Mutating an antibody Fv against a STAS domain-containing protein

The target is a STAS domain-containing protein from Gammaproteobacteria: MSGARIVKRQQDELRVEGDLVFETVGPLLSEGVSLFGGGSRITIDLAGVGAIDSAGVALLLEWLSRARERGCSIAFRDVPDALWRIARLSNLDSLLPVAD

The starting Fv, numbered sequentially along each chain, is: VH: EVQLQESGPSLVKPSQTLSLTCSVTGDSYKNVRQSWIRKFPGNKLEYMGYIFTKTDIYYHPSLKSRISITRDTSKNQYYLQLNSVTTEDTATYYCAREQLKYWGQGTSVTVSS VL: DIVLTQSPATLSVTPGDSVSLSCRASQSIDFFLHWYQQKSHESPRLLIKYANMLRSGIPSRFSGSGSGTDFTLSINSVETEDFGMYFCQQSDSLPPTFGGGTKLEIK

Computed backbone of the complex, before any changes:
């Protein structure tokens, strides 16, 4: 099982590396939220993500909710096809703000 | 900015191995999908495969018996080997990064005796 | 393998014309269709991902539409730099596949 981590590139840019699955997403929730500063705009790069399941999609949605509570806007870059498939099946694909 | 450059021989004899290198600059992240695509005479494009990690590699089924995609992350280089080539492998070969977001300039390879 | 059929094969237009290029998939690929431009002696350039998401830096005269099996790339008021080849590509199923291309040429 591959671990997952958040790498801070810059003040406004984070990168996720590893699998976003049920076994890996728990610690990532609070770790990501700790980086959501009020008034900031953060891009979260997903190019380094491997396997994804529905827990991975749930993590991204929870990050969006928690960022909103903190007055932080986040958007996702390089969203994997596998994540789009899962989100589309649940009619959640329109909820993911995308940056490029 | 991210840039990719293919390099390798422009002429390979039938039955030999084609070996190409993709050099990446402007981005050194190790776990990023790197792909090889080729364009045949007549403008037909074929996706050949990708490497993401040592254990997450994909090859087109028609090439699986003779293709190898590898990497050297310390050099930020990615490699294509295609064994037992025939004239049907004559094409322009491209490397690409991040789900085909970035492409190299391409390198023309002719397989001929 | 999923076959992508592009039409027309060649489209001759005068700068300023608006055009639509078609890509049809042999089975549903949902919105997993992407558009590339390739000019002479250049590498392919990503224009649109996921049917309608215009890449940053691509002029707004380009737009994409469609889902399922039928997709369209539209160019409003073609400019001289737009002439070249256009390819669609699907990522719904492995192997990823490309269409045969549409050549956009000056009339």
């Amino acid at each position: 099982m591959s671990g997952a981590r958040i790498v801070k590139r810059q003040q406004d840019e984070l990168r996720v590396e590893g699998d976003l699955v049920f076994e890996t997403v728990g610690p990532l929730l609070s770790e990501g939220v700790s980086l959501f500063g009020g008034g900031s705009r953060i891009t979260i790069d997903l190019a380094g993500v491997g396997a994804i399941d529905s827990a991975g999609v749930a993590l991204l949605l929870e990050w969006l909710s928690r960022a909103r509570e903190r007055g932080c806007s986040i958007a996702f870059r390089d969203v994997p096809d596998a994540l789009w498939r899962i989100a589309r099946l649940s009619n959640l694909d329109s909820l993911l703000p995308v940056a490029d | 900015e991210v840039q990719l450059q293919e390099s390798g021989p422009s002429l390979v004899k039938p039955s030999q191995t084609l070996s190409l290198t993709c050099s990446v600059t402007g981005d050194s992240y190790k776990n990023v999908r790197q792909s090889w695509i080729r364009k045949f005479p007549g403008n037909k494009l074929e996706y050949m495969g990708y490497i993401f990690t040592k254990t997450d590699i994909y090859y087109h089924p028609s090439l699986k018996s003779r293709i190898s995609i590898t990497r050297d992350t310390s050099k930020n280089q990615y490699y294509l080997q295609l064994n037992s080539v025939t004239t049907e492998d004559t094409a322009t070969y491209y490397c690409a990064r991040e789900q085909l977001k970035y492409w190299g300039q391409g390198t023309s390879v002719t397989v001929s005796s | 393998d999923i076959v992508l059929t592009q039409s027309p094969a060649t489209l001759s237009v005068t700068p300023g014309d608006s055009v639509s290029l078609s890509c049809r998939a042999s089975q549903s690929i949902d919105f997993f269709l992407h558009w590339y431009q390739q000019k002479s002696h250049e590498s392919p350039r990503l224009l649109i991902k996921y049917a309608n998401m215009l890449r940053s830096g691509i002029p707004s005269r380009f737009s994409g539409s469609g889902s399922g099996t039928d997709f369209t790339l539209s160019i409003n008021s073609v400019e001289t730099e737009d002439f070249g080849m256009y390819f669609c590509q699907q990522s719904d199923s492995l192997p990823p596949t490309f269409g045969g291309g549409t050549k956009l040429e000056i009339k």

All structures and binding effects described here are inferred by computation, and none has been observed in an experiment.

Mutant 1. The variant with light-chain D92H has a predicted affinity far below that of the starting design, our current lead. Asp92, in CDR-L3, holds target Arg85 through both a salt bridge and a backbone hydrogen bond. Histidine is bulkier and mostly neutral, so it probably makes a poorer partner for arginine. The mutant has no reliable modelled pose, however, so its new contacts are unknown.

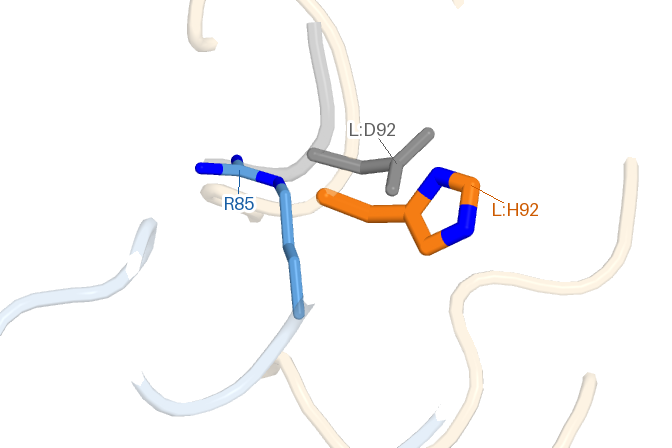
Light-chain D92H beside target Arg85, with the old side chain in gray, the new one in orange and target residues in blue. In every panel, a dashed line is a polar contact in that particular model; only those that persist from model to model count as bonds in the text.

Mutant 2. In the presence of light-chain F32L, predicted binding appears greatly diminished. Phe32, in CDR-L1, lies against Asp81, Trp84 and Arg85 on a target helix. Leucine is still hydrophobic, but the model cannot place this mutant with confidence. The likely lesson is that this surface needs the broad, flat face of a ring, which hydrophobicity alone does not replace.

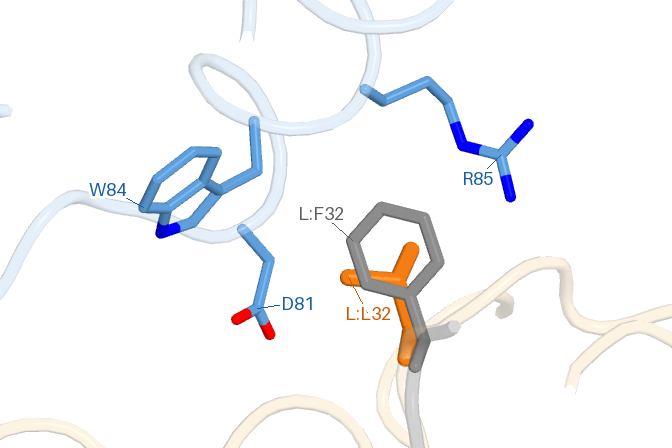
Light-chain F32L with target Asp81, Trp84 and Arg85.

Mutant 3. Owing to light-chain F32W and S91R together, the complex is predicted to weaken sharply. Tryptophan keeps a ring at position 32 but enlarges it, while arginine replaces the small CDR-L3 serine that hydrogen-bonds to target Asp81. No dependable pose emerges. Two larger side chains may crowd the same stretch of helix, though we cannot apportion the loss between them.

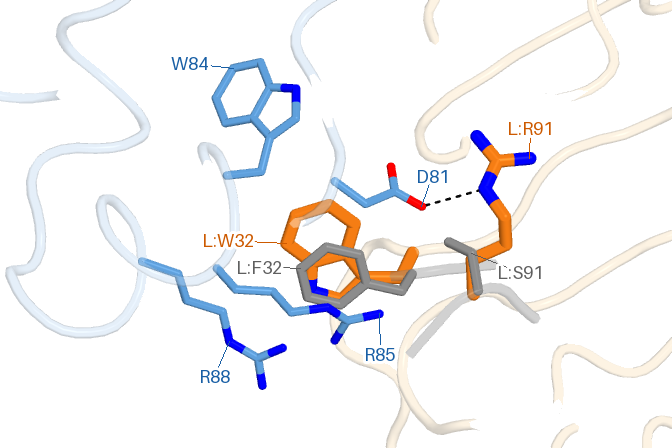
Light-chain F32W and S91R with target Asp81, Trp84, Arg85 and Arg88.

Mutant 4. The heavy-chain K30T and D56N variant is expected to gain affinity for the target. Position 30 is in CDR-H1 and position 56 in CDR-H2, and neither touches the target consistently before or after mutation. Each change removes a charge, but the contacts do not explain the gain or show which mutation matters. Both are carried forward in the current lead.

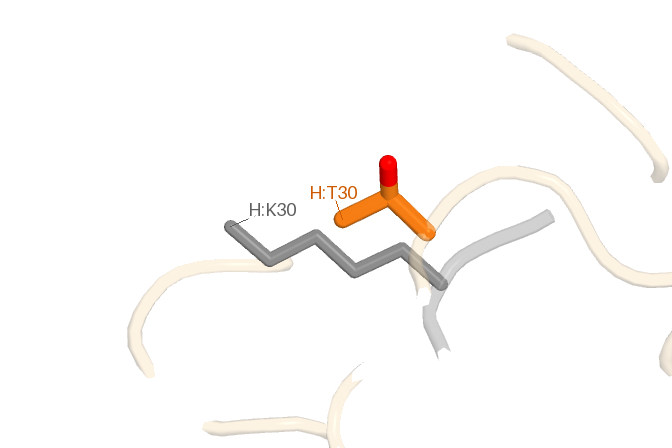
Heavy-chain K30T, with no target residue near enough to be drawn.

Mutant 5. Once heavy-chain R33K and light-chain S91G are made, the modelled interaction is severely undermined. In the current lead, heavy-chain Arg33 of CDR-H1 hydrogen-bonds to the backbone of target Val49. Light-chain Ser91 bonds to target Asp81 and, through a backbone hydrogen bond, to Arg85. Lysine keeps the charge with a shorter reach, whereas glycine removes the serine side chain altogether. The pose is uncertain, and this pair alone cannot tell us which change is responsible.

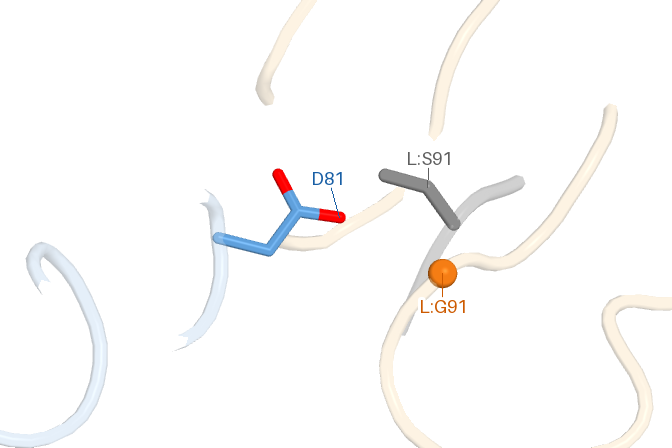
Light-chain S91G with target Asp81.

Mutant 6. As for heavy-chain F52Y with light-chain F32K, the Fv ends up binding far worse in the prediction, with no well-defined pose. Heavy-chain Phe52, in CDR-H2, rests on the target loop formed by Gly48, Val49 and Gly50, and tyrosine only adds a hydroxyl to its ring. Lysine at light-chain 32 both removes a ring and brings positive charge toward target Arg85. Given the F32L result, the lysine is the likelier cause, although it is not tested alone.

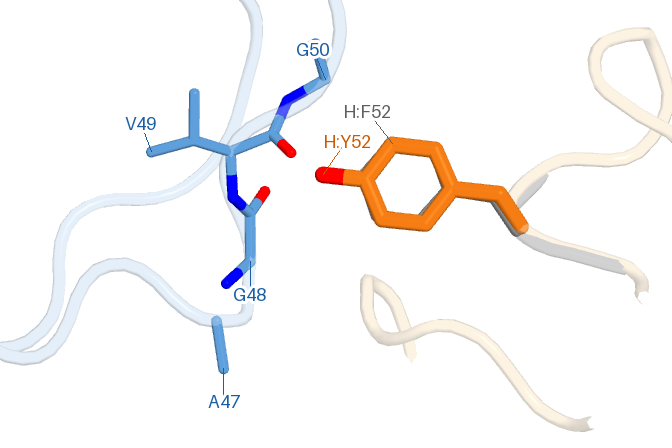
Heavy-chain F52Y, laid onto the earlier design's pose, with target Ala47, Gly48, Val49 and Gly50.

Mutant 7. The variant combining heavy-chain R33K and F52Y roughly matches the current lead in predicted affinity. Lys33 loses the arginine's bond to target Val49, while Tyr52 keeps the ring's packing and adds hydrogen bonds to the backbone of target Gly18, Gly48 and Gly50. Elsewhere, heavy-chain Gln99 gains a bond to the backbone of target Asp81. Heavy-chain Asn31 loses its backbone bond to target Arg15, and light-chain Asp92 loses its salt bridge with target Arg85.

These gains and losses seem to cancel, and the current lead stays. Since the pair is tolerated, suspicion for mutants 5 and 6 shifts toward their light-chain mutations.

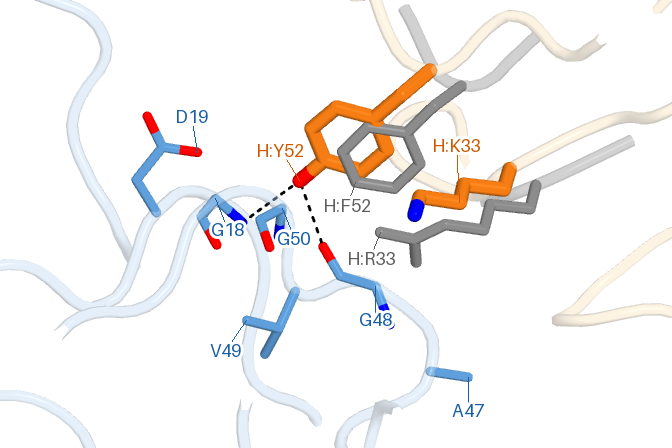
Heavy-chain F52Y and R33K with target Gly18, Asp19, Ala47, Gly48, Val49 and Gly50.

Mutant 8. In the presence of light-chain S91G alone, computed binding appears much diminished, and the Fv has no trustworthy pose. Glycine lacks the hydroxyl that can bond to target Asp81, and its flexibility may also loosen the backbone bond to Arg85. This mutation is enough on its own to account for a loss like that of mutant 5.

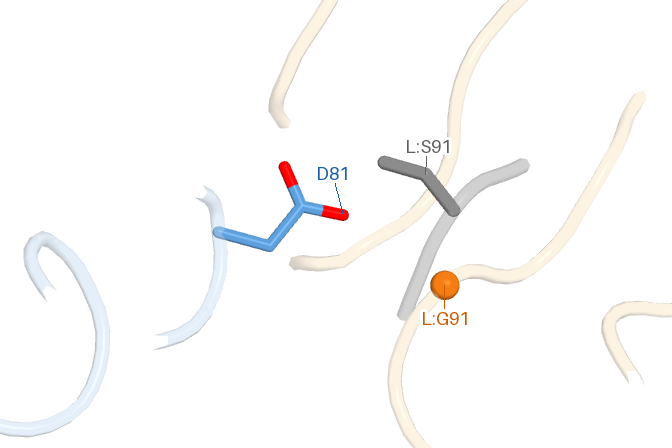
Light-chain S91G with target Asp81.

Mutant 9. Owing to heavy-chain F52L, the modelled complex weakens greatly and loses its defined pose. Phe52 covers target Gly48, Val49 and Gly50, where the glycines leave the backbone exposed. A flat ring can lie along such a surface more closely than a branched leucine can. That reading also fits the tolerance of tyrosine in mutant 7.

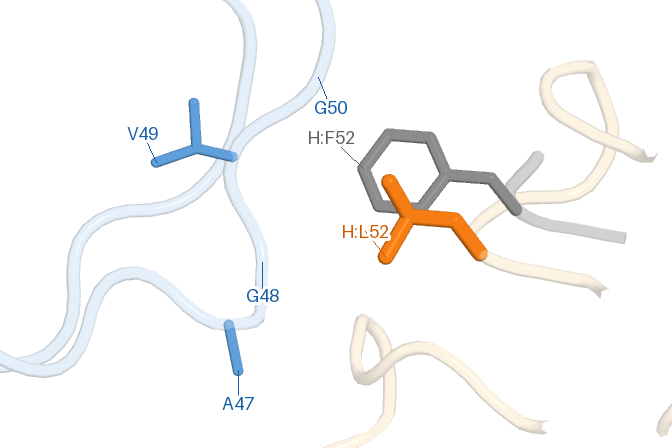
Heavy-chain F52L with target Ala47, Gly48, Val49 and Gly50.

Mutant 10. The heavy-chain Y29A variant is expected to lose a great deal of affinity. Tyr29, in CDR-H1, packs against Arg9 and Arg15 on the target's strands and hydrogen-bonds to Arg9. Aromatic rings pair well with the flat, positively charged ends of arginines, and alanine offers neither ring nor hydroxyl. Its own contacts cannot be read, because the pose is unreliable.

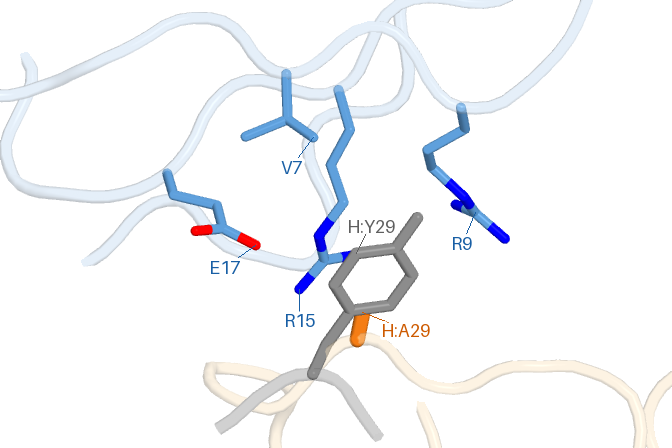
Heavy-chain Y29A with target Val7, Arg9, Arg15 and Glu17.

Mutant 11. Once light-chain F31W and S91Q are made, the predicted interaction is badly undermined, again without a credible pose. Phe31, in CDR-L1, sits against target Trp84 and Arg88, and tryptophan would need more room there. Glutamine can form hydrogen bonds but may be too long to meet target Asp81 as serine does. Every mutant that replaces Ser91 has fared poorly, so this one says little about Trp31 itself.

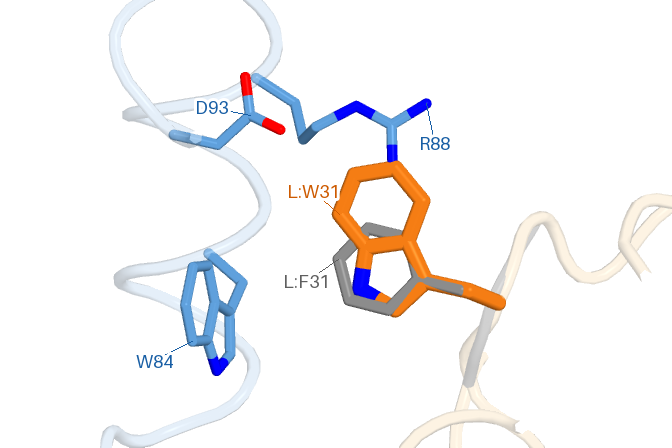
Light-chain F31W, laid onto the earlier design's pose, with target Trp84, Arg88 and Asp93.

Mutant 12. As for light-chain A51V, the Fv ends up with better predicted binding. Neither alanine nor valine at this CDR-L2 position makes a lasting contact with the target, so the contacts offer no explanation. Valine might steady the loop that presents light-chain Tyr50 and Met53 to target Trp84, but that is conjecture. The mutation joins the current lead.

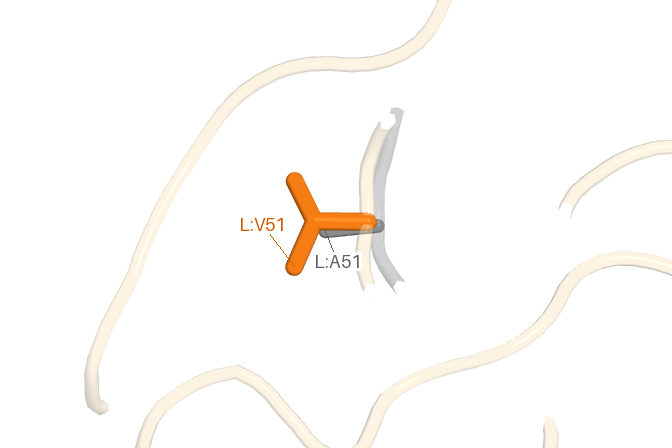
Light-chain A51V, with no target residue near enough to be drawn.

Mutant 13. The variant with heavy-chain Y29E has lower predicted affinity than the current lead. Glutamate forms salt bridges with target Arg9 and Arg15 and still packs on Arg15, but it gives up the packing on Arg9 and sits near the like charge of target Glu17. Heavy-chain Arg33 also loses its bond to target Val49, and light-chain Tyr50 its packing on target Asp81. Taken with Y29A, this suggests that charge pairing only partly substitutes for the ring, so Tyr29 stays.

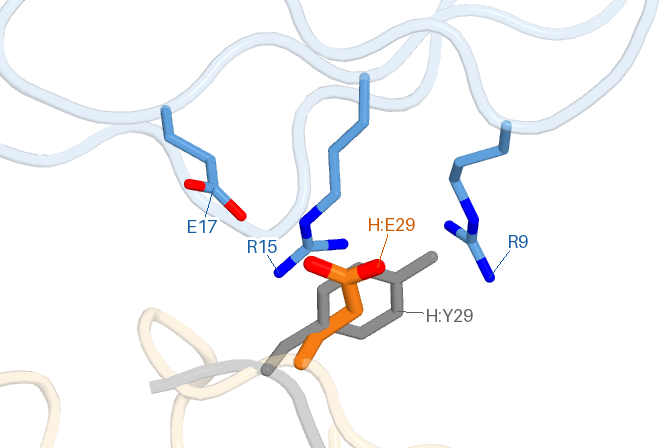
Heavy-chain Y29E with target Arg9, Arg15 and Glu17.

Mutant 14. In the presence of heavy-chain E98T, predicted binding appears greatly enhanced. Glu98, in CDR-H3, packs on target Ala47 but brings its negative charge close to target Asp45 and Asp78. The smaller, neutral threonine packs on Asp78 instead. Its neighbor, heavy-chain Gln99, gains hydrogen bonds to the backbone of target Val79 and Asp81, while light-chain Tyr50 stops packing on Asp81. Relieving the repulsion probably lets the loop settle against the target, and the mutation enters the current lead.

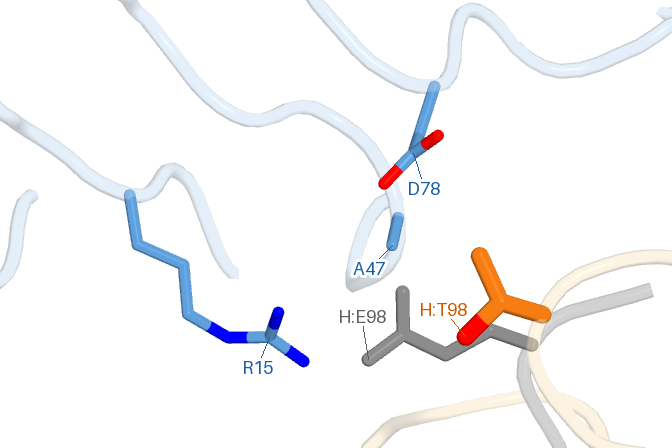
Heavy-chain E98T with target Arg15, Ala47 and Asp78.

Mutant 15. Owing to light-chain Y50D, the complex is predicted to weaken greatly. Tyr50, in CDR-L2, hydrogen-bonds to target Asp81 and the backbone of Val79, and packs on Trp84. Aspartate does none of this and places a negative charge beside Asp81. Heavy-chain Gln99 loses its bond to target Val79, heavy-chain Lys101 its salt bridge with target Asp100, and light-chain Met53 its packing on target Trp84. New salt bridges from light-chain Lys49 to target Asp81 and from light-chain Arg55 to target Asp100 evidently do not compensate, and Tyr50 is kept.

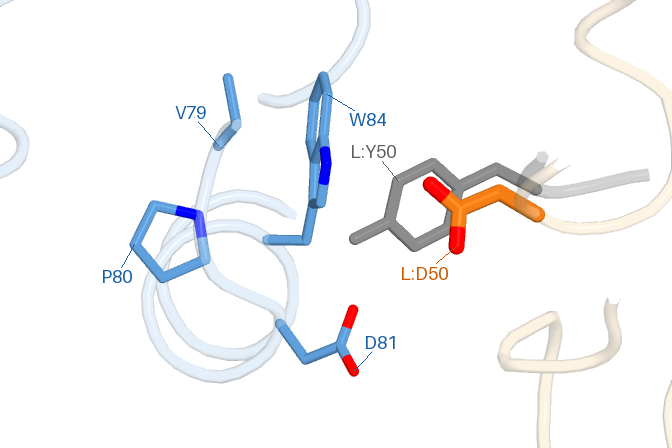
Light-chain Y50D with target Val79, Pro80, Asp81 and Trp84.

The best design overall is mutant 14, which carries heavy-chain K30T, D56N and E98T and light-chain A51V. It has a confidently modelled interface and is predicted to bind far better than the starting Fv.

Its sequence is: VH: EVQLQESGPSLVKPSQTLSLTCSVTGDSYTNVRQSWIRKFPGNKLEYMGYIFTKTNIYYHPSLKSRISITRDTSKNQYYLQLNSVTTEDTATYYCARTQLKYWGQGTSVTVSS VL: DIVLTQSPATLSVTPGDSVSLSCRASQSIDFFLHWYQQKSHESPRLLIKYVNMLRSGIPSRFSGSGSGTDFTLSINSVETEDFGMYFCQQSDSLPPTFGGGTKLEIK

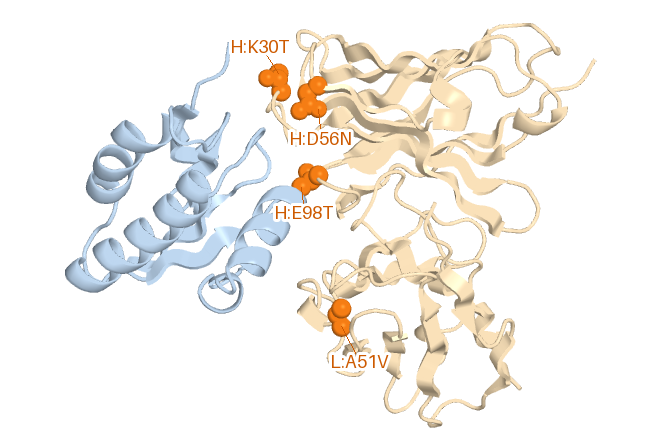
The final complex, with the target in pale blue, the Fv in pale orange and the side chains that differ from the start as orange spheres.

Against this target, the predictions favor aromatic rings on three surfaces. On the helix bearing target Asp81, Trp84, Arg85 and Arg88, they favor light-chain Phe32 and Tyr50, with Phe31 packing alongside. Over the target loop from Gly48 to Gly50, they favor phenylalanine at heavy-chain 52, with tyrosine tolerated in the company of R33K. Against target Arg9 and Arg15, they favor tyrosine at heavy-chain 29.

Among polar residues, they favor a small hydrogen-bonding serine at light-chain 91, facing target Asp81, and aspartate over histidine at light-chain 92, although the final model retains only its backbone bond to target Arg85. Near target Asp78, a small neutral residue at heavy-chain 98 is preferred, with Gln99 bonding to the target backbone. Salt bridges from heavy-chain Lys101 to target Asp78 and Asp100, and from light-chain Asp30 to target Arg88, persist but are not tested by mutation.

The predictions disfavor trading a contact ring for a smaller or charged side chain, replacing light-chain Ser91, and placing acidic residues beside target Asp78 or Asp81. They also leave room for gains at loop positions that do not touch the target.